The target was SprA-related family protein from *Denitratisoma* sp. DHT3; the sequence shown may be a single domain of it.

Target sequence: MTRDQLASTLPQGQGSGKQSPTAKELSPEQQRQVRELQQIDRAVRAHEQAHITAGRGVVTSGANFSYAYGPDGKQYAVGGEVSIDTSAERKPEANIDKGRRIQVAALAPADPSPQDHRVAAIGAGLEEQGYLDLERQRLVAMDQGDPPAQPPSAATTAVQSGQDDRQRQVARAYEAAPTESGGGFSRFA

Starting binder, the first reference: SEEEKEKLIKESKKLIAQAFKELKEDGVPSEESFRKLLGMRVKYRGYDPEEIKERMEELLQEDDPDIDFSEEEKKAMANVFYNLVLPPQ

Structure prediction before any mutation:
Amino acid sequence: MTRDQLASTLPQGQGSGKQSPTAKELSPEQQRQVRELQQIDRAVRAHEQAHITAGRGVVTSGANFSYAYGPDGKQYAVGGEVSIDTSAERKPEANIDKGRRIQVAALAPADPSPQDHRVAAIGAGLEEQGYLDLERQRLVAMDQGDPPAQPPSAATTAVQSGQDDRQRQVARAYEAAPTESGGGFSRFA
Amino acid sequence: SEEEKEKLIKESKKLIAQAFKELKEDGVPSEESFRKLLGMRVKYRGYDPEEIKERMEELLQEDDPDIDFSEEEKKAMANVFYNLVLPPQ
């Protein structure tokens, strides 16, 4: 009498290589790991989006993410970056404006990284250099006999004809209207 | 006092909203808005920075016709306010 129940006796050592077959049947520890990775993923994406949202005009890339796999076989963002243009401009007024943009862009995330703080400091430096260059231009104009422009905060010479403040500010800055406050954004302890 | 704290936070909300409006419309916050924001720093000495940030976040979520920003923009506004104006933790 032969009993051939050999179909259940085919042990395949080939199955030893499968390492992630059941992402759907996670242990409680694995479920906790997935929840942690989901939280990290959301935080990383929100961090980079904050740079983009606040970085108009100085952000030069979309978000670039680095990934890790979870025990469920899915990828989660665990790091990211966004490129910010920190290069100096030729005109002092442009450096002042760009320095403010960089500071806002770099400090927009809830938890700025050490690199974000370094980028913000570069922005503050550009702003400060712009104010110093305008003051230098003002001193040169006085030495050449040109009357100095009145400070904006004390000026009664505001041109009243136009309401395009951007164009007026550019024209006024070109004529070496210095910033007299000296109180631009600087390093803070 | 709690009333003085609330007044300061509401003033700061107007300043950060103005700065973001200028960023959006002009591409850059004005010197006046930026300087006024930085000037608030000394006024927050002695307050818990996390309480201030949380209250700012609440105020930015209130229905305010002068606040026409996306949810992402409002989060960035609160974060920039915190990082620029409140001391590092």

All structures and binding effects reported here were computed, and none was measured in an experiment.

### Variant 1: Ala17Ile

The first change replaced Ala17, in the binder's helix 1, with isoleucine. In the reference, Ala17 had no steady contact with the target, so the change put a larger, more hydrophobic side chain at a position outside the direct interface.

Predicted binding was much stronger, and Ala17Ile was carried into the reference. Ile17 made no steady target contact either, so the interface did not explain the gain. One possibility is that the added hydrophobic bulk helped the binder's own packing, but the contacts could not confirm this.

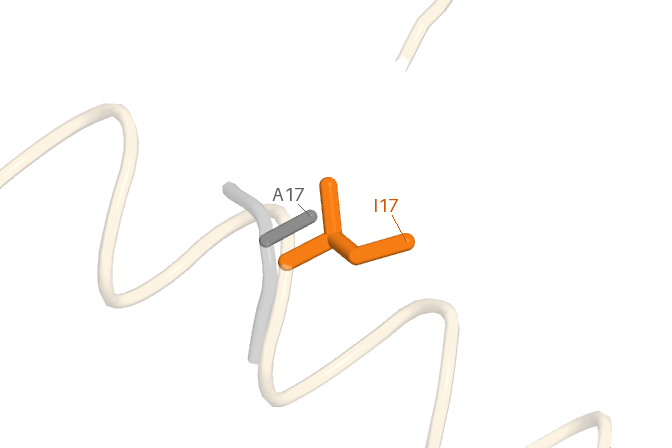
Close-up of Ala17Ile, with the old side chain in gray and the new one in orange; no target residue, which would be blue, was near enough to be drawn. The close-ups each come from a single predicted structure, whose polar contacts are dashed; only those that persist from model to model count as bonds in the text.

### Variant 2: Phe20Tyr

The next change was also in helix 1, where the binder's Phe20 rested against the target's Val104. Tyrosine kept the aromatic ring and added a polar hydroxyl group.

The predicted effect was strongly negative, and the reference kept Phe20. The model no longer placed the binder reliably on the target, so no new contacts could be read for Tyr20. A likely reason is that the hydroxyl suited these nonpolar surroundings poorly, since Val104 offers only hydrocarbon surface.

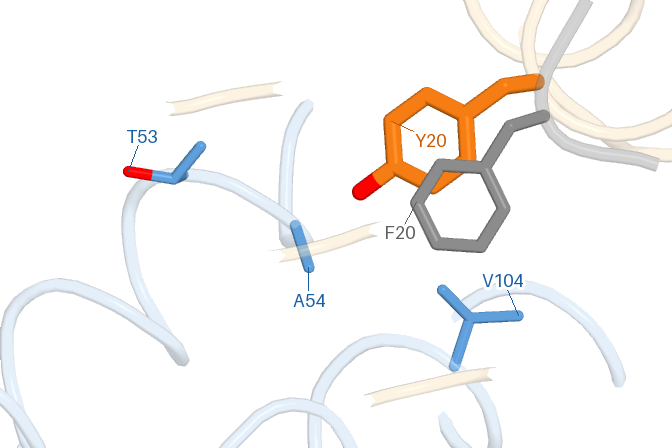
Close-up of Phe20Tyr, with the target's Thr53, Ala54 and Val104.

### Variant 3: Ser30Tyr

Ser30 lay in the loop between the binder's helices 1 and 2, where it only grazed the target's Arg100. The change to tyrosine replaced a small polar side chain with a large aromatic one that still carried a hydroxyl.

The modelled interaction became much weaker, and Ser30 was retained. No trustworthy placement of the variant emerged, so the fate of the Arg100 contact was unknown. The most likely problem was size, as tyrosine needs far more room than serine.

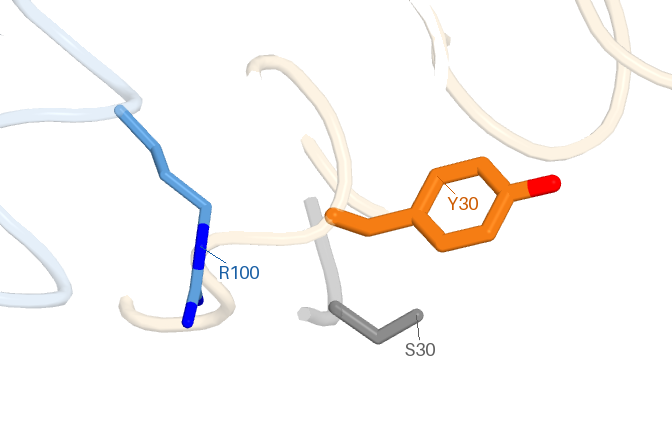
Close-up of Ser30Tyr, with the variant laid onto the earlier design's pose and the target's Arg100 shown.

### Variant 4: Glu73Lys

Glu73, in the binder's helix 4, leaned against the target's Thr53. Lysine reversed the charge at this position, from negative to positive, while keeping a long, flexible side chain.

This change was computed to be highly unfavorable, and it was not adopted. The binder lost its dependable position on the target, leaving no contacts to compare. The charge reversal was the clearest chemical difference and may have been responsible, although Thr53 is itself uncharged and does not show why a negative charge would be needed.

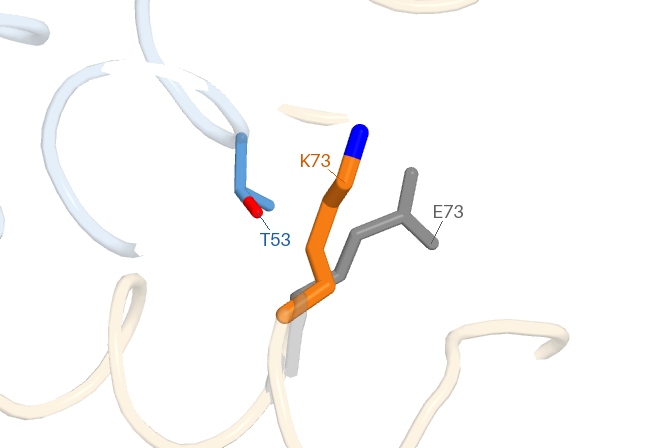
Close-up of Glu73Lys, with the target's Thr53.

### Variant 5: Ser30Val

Position 30 was changed a second time, again from the serine that lightly touched the target's Arg100. Valine is much smaller than tyrosine, but it is bulkier than serine and has no polar group.

Predicted binding was again much weaker, and the reference was unchanged. As with Tyr30, the model gave no dependable pose. Both replacements were larger than serine, so the two results together suggested that this loop position had little tolerance for added bulk. The loss of the hydroxyl could have contributed here, but it could not account for the tyrosine result.

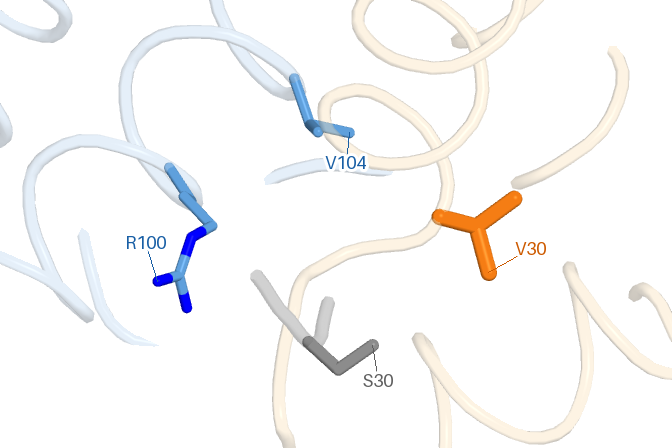
Close-up of Ser30Val, with the variant laid onto the earlier design's pose and the target's Arg100 and Val104 shown.

### Variant 6: Glu72Tyr

Glu72 was the neighbor of Glu73 in helix 4, and its side chain lay against the target's Gln49. Tyrosine removed the negative charge and introduced an aromatic ring.

The predicted effect was negative and large, so Glu72 stayed. Tyr72 still rested against Gln49, which meant that keeping this contact was not enough. Elsewhere, the backbone hydrogen bond from the binder's Gly27 to the target's Arg101 disappeared. Loss of the acidic group may have mattered, but the contacts did not establish how.

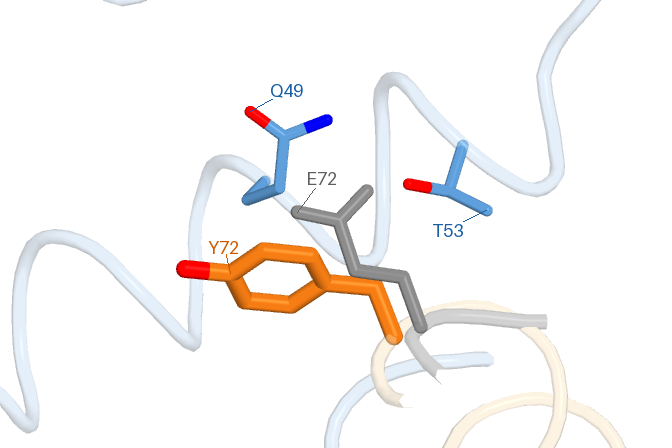
Close-up of Glu72Tyr, with the target's Gln49 and Thr53.

### Variant 7: Asp26Ser

Asp26 sat at the end of helix 1, just before the loop, and made slight contact with the target's Arg101. Serine was a smaller replacement that remained polar but carried no charge.

The modelled interaction became weaker, and Asp26 was kept. Ser26 touched Arg101 just as lightly as before, so the contact itself looked the same. What differed was the charge: aspartate is negative and arginine positive, and losing that attraction was a plausible cause.

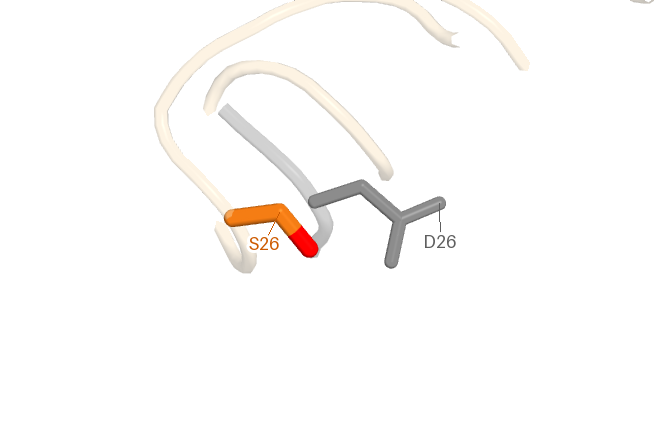
Close-up of Asp26Ser; no target residue was near enough to be drawn.

### Variant 8: Glu72Val

Here the binder's Glu72, which lay against the target's Gln49, was replaced by valine. The new side chain was shorter, uncharged and entirely nonpolar.

The change was computed to be unfavorable, though by less than tyrosine at the same position, and it was not carried forward. Val72 shifted its contact from Gln49 to the nearby Thr53. Tyrosine and valine differ greatly in size and shape, but both lack glutamate's negative charge, so its loss was the simplest explanation common to the two results.

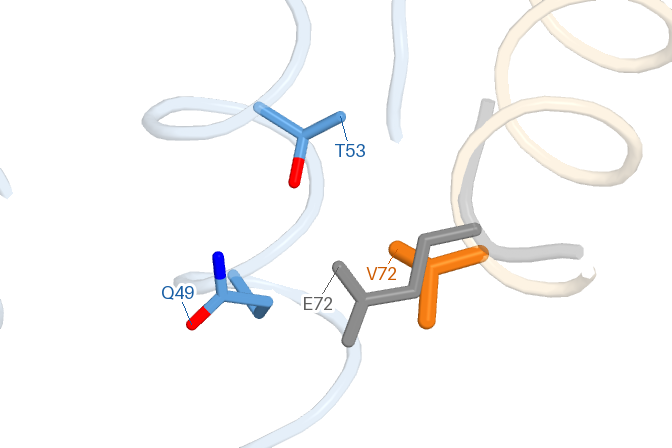
Close-up of Glu72Val, with the target's Gln49 and Thr53.

### Variant 9: Val42Glu

Val42 was in the binder's helix 2 and had no steady contact with the target. Glutamate replaced its nonpolar side chain with a longer, negatively charged one.

Predicted binding was stronger, and Val42Glu joined Ala17Ile in the reference. Glu42 did not settle against the target either, and no other contact was seen to change. The benefit was therefore unexplained by the interface. If real, it was probably indirect, for example through a better fit of a charged residue to its setting within the binder.

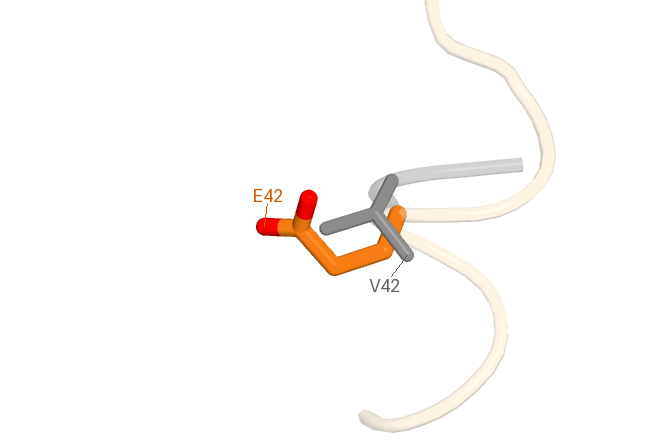
Close-up of Val42Glu; no target residue was near enough to be drawn.

### Variant 10: Phe20Ile

Position 20 in helix 1 was revisited, with Phe20 still resting against the target's Val104. Isoleucine is nonpolar like phenylalanine, but smaller and without an aromatic ring.

The predicted effect was positive and large, and the reference now carried Ala17Ile, Phe20Ile and Val42Glu. Ile20 itself lost steady contact with the target. Nearby, the backbones of Glu25 and Asp26 gained hydrogen bonds to the target's Arg56, while Val28 gained contact with Arg100 and gave up Asp97. A smaller nonpolar side chain may have let this end of the binder settle more closely, which would also fit the poor result for the polar tyrosine.

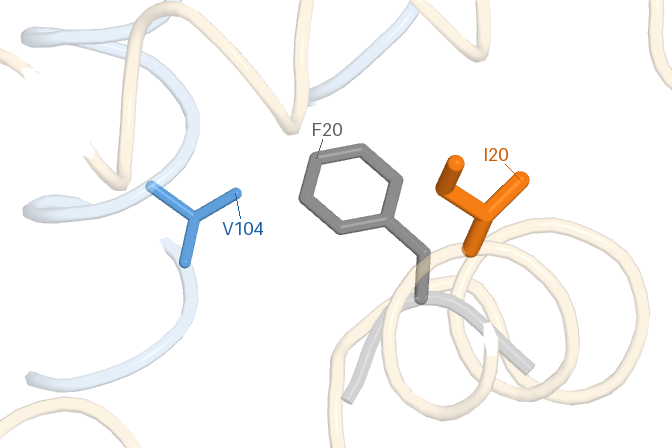
Close-up of Phe20Ile, with the target's Val104.

### Variant 11: Val28Tyr

Val28, in the loop after helix 1, lay against the target's Arg100 and Arg101. Tyrosine offered a larger aromatic surface and a hydroxyl able to form hydrogen bonds.

The modelled interaction was weaker, so Val28 remained. Tyr28 did form a hydrogen bond to Arg101 and stayed packed against it, but its contact with Arg100 was gone, as was the backbone hydrogen bond from Glu25 to Arg56. The larger side chain probably disturbed its surroundings by more than the new bond repaid.

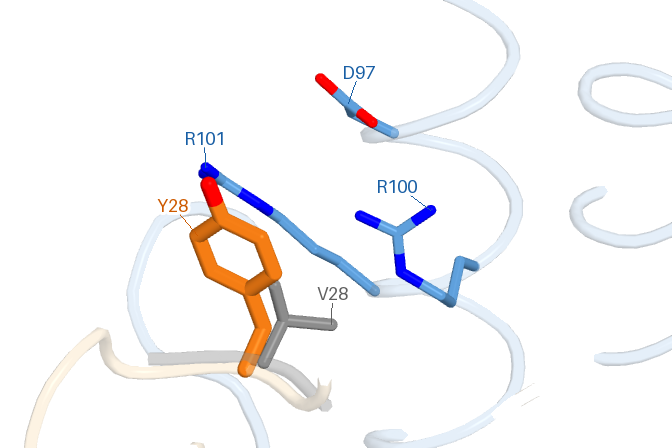
Close-up of Val28Tyr, with the target's Asp97, Arg100 and Arg101.

### Variant 12: Glu73Asn

Glu73 in helix 4 was now only just touching the target's Thr53. Asparagine kept a polar side chain but made it shorter and removed the charge.

This was computed to be unfavorable, and the reference stood. Asn73 brushed Thr53 much as glutamate had. Farther away, Val80 gained contact with the target's Leu107, but Leu23 lost Ala54 and the backbone of Glu25 lost its hydrogen bond to Arg56. Like lysine, asparagine lacked glutamate's negative charge, which may be what this position required.

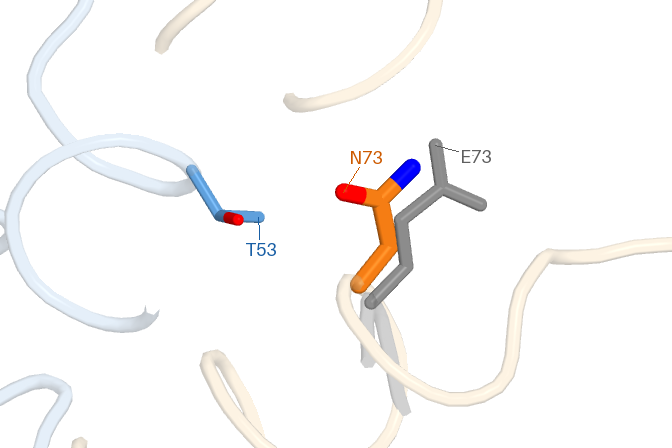
Close-up of Glu73Asn, with the old binder laid onto the new pose and the target's Thr53 shown.

### Variant 13: Val28Gly

The binder's Val28, packed against the target's Arg100 and Arg101, was next replaced by glycine. This removed the side chain altogether.

Predicted binding was essentially unchanged, and valine was retained. Gly28 only skimmed Arg101, while the neighboring Gly27 gained a backbone hydrogen bond to that same arginine, which may have offset the lost packing. Together with the tyrosine result, this suggested that position 28 accepted a small residue more readily than a bulky one.

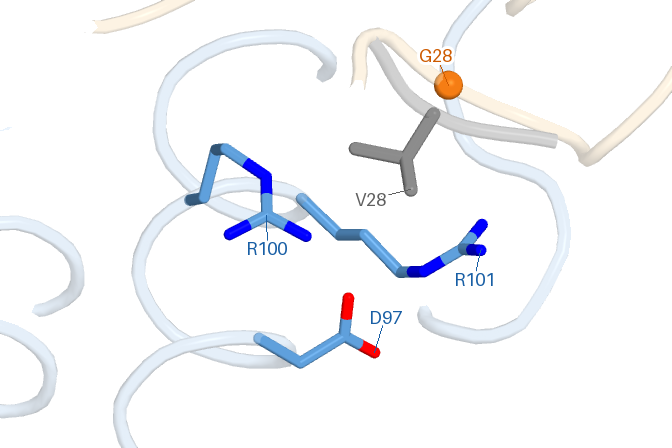
Close-up of Val28Gly, with the target's Asp97, Arg100 and Arg101.

### Variant 14: Glu31Trp

Glu31, near the start of helix 2, both hydrogen-bonded to the target's Tyr131 and packed against it. Tryptophan exchanged this compact acid for a large aromatic side chain.

The predicted effect was strongly negative, and Glu31 was kept. Trp31 preserved both kinds of contact with Tyr131, yet the backbone hydrogen bonds from Glu25 and Asp26 to Arg56 were lost. The bulk of tryptophan may have shifted the binder enough to break them, although loss of the negative charge could also have played a part.

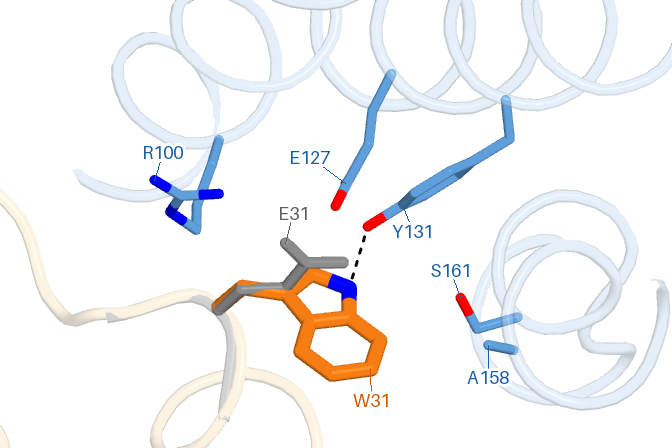
Close-up of Glu31Trp, with the old binder laid onto the new pose and the target's Arg100, Glu127, Tyr131, Ala158 and Ser161 shown.

### Variant 15: Leu84Ala

Leu84, toward the end of helix 4, packed against the target's Leu107. Alanine kept the position nonpolar but removed most of the side chain.

The modelled interaction was about as strong as before, and the reference did not change. Ala84 had only marginal contact with Leu107, but Val80 now reached that residue, which may have compensated. The backbone hydrogen bond from Glu25 to Arg56 was also missing, without a visible cost overall.

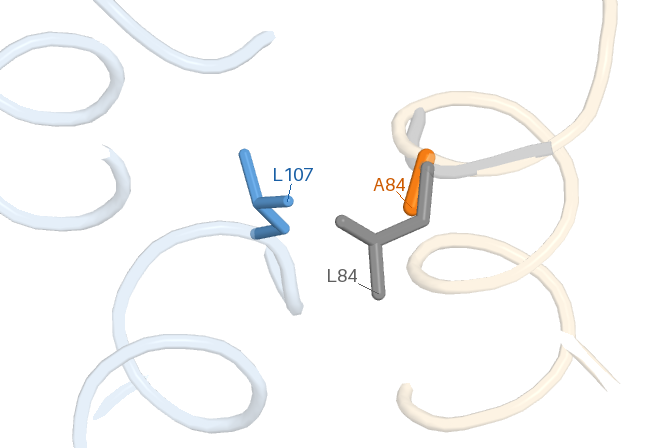
Close-up of Leu84Ala, with the old binder laid onto the new pose and the target's Leu107 shown.

### Variant 16: Asn83Val

Asn83, also in helix 4, used its side chain to hydrogen-bond to the backbone of the target's Leu107 and Pro109, and it packed against Leu107 and Pro112. Valine offered a nonpolar side chain of similar size.

Predicted binding was much weaker, and Asn83 stayed. The model found no reliable placement for the variant. Valine's side chain cannot form hydrogen bonds, so losing both links to the target's backbone was the likely cause.

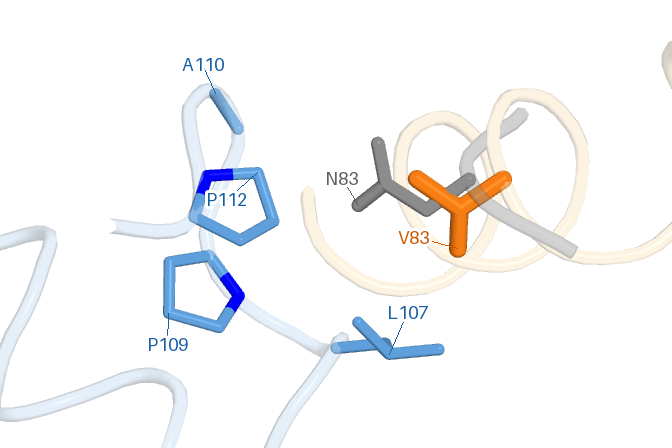
Close-up of Asn83Val, with the variant laid onto the earlier design's pose and the target's Leu107, Pro109, Ala110 and Pro112 shown.

### Variant 17: Arg35Phe

Arg35, in helix 2, formed a hydrogen bond to the target's Tyr131. Phenylalanine removed the positive charge and the ability to form that bond, and supplied an aromatic ring.

The change was computed to be nearly neutral, and it was not adopted. Phe35 packed against the target's Arg166 instead, and this new contact may have made up for the lost hydrogen bond.

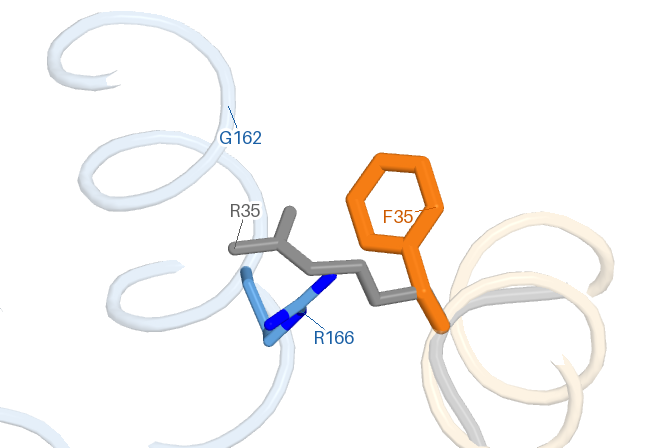
Close-up of Arg35Phe, with the old binder laid onto the new pose and the target's Gly162 and Arg166 shown.

### Final design

The best design overall was the reference carrying Ala17Ile, Phe20Ile and Val42Glu. Its predicted binding was much stronger than that of the starting binder.

Final binder: SEEEKEKLIKESKKLIIQAIKELKEDGVPSEESFRKLLGMREKYRGYDPEEIKERMEELLQEDDPDIDFSEEEKKAMANVFYNLVLPPQ

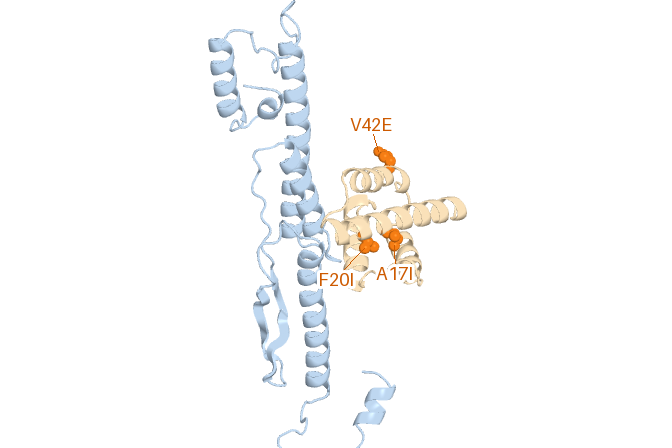
The whole final complex, with the target in pale blue, the binder in pale orange and the side chains that differ from the start as orange spheres.

### What this target wants from a binder

The predictions favored a helix 4 that held the target's loop from Leu107 to Pro112. Asn83 was the clearest requirement there: position 83 called for a side chain able to hydrogen-bond to the target's backbone, and nonpolar valine was to be avoided. Asn79 made similar contacts but was never varied. Leu84 appeared less critical, since alanine did about as well.

Acidic residues were favored at binder positions 26, 31, 72 and 73, where every replacement tried was predicted to weaken binding. Charge attraction offered a ready explanation only for Asp26, near the target's Arg101; at the other three, the reason remained uncertain.

Near the target's Arg100 and Arg101, the loop favored small residues: serine at position 30, and valine or glycine rather than tyrosine at position 28. Position 20 favored nonpolar isoleucine over phenylalanine, while polar tyrosine was best avoided. At position 35, arginine and phenylalanine appeared interchangeable.

Isoleucine at position 17 and glutamate at position 42 were also favored, though neither touched the target steadily. The predictions thus supported attention to residues outside the interface, and caution about large aromatic side chains that gained or kept a contact while others were lost.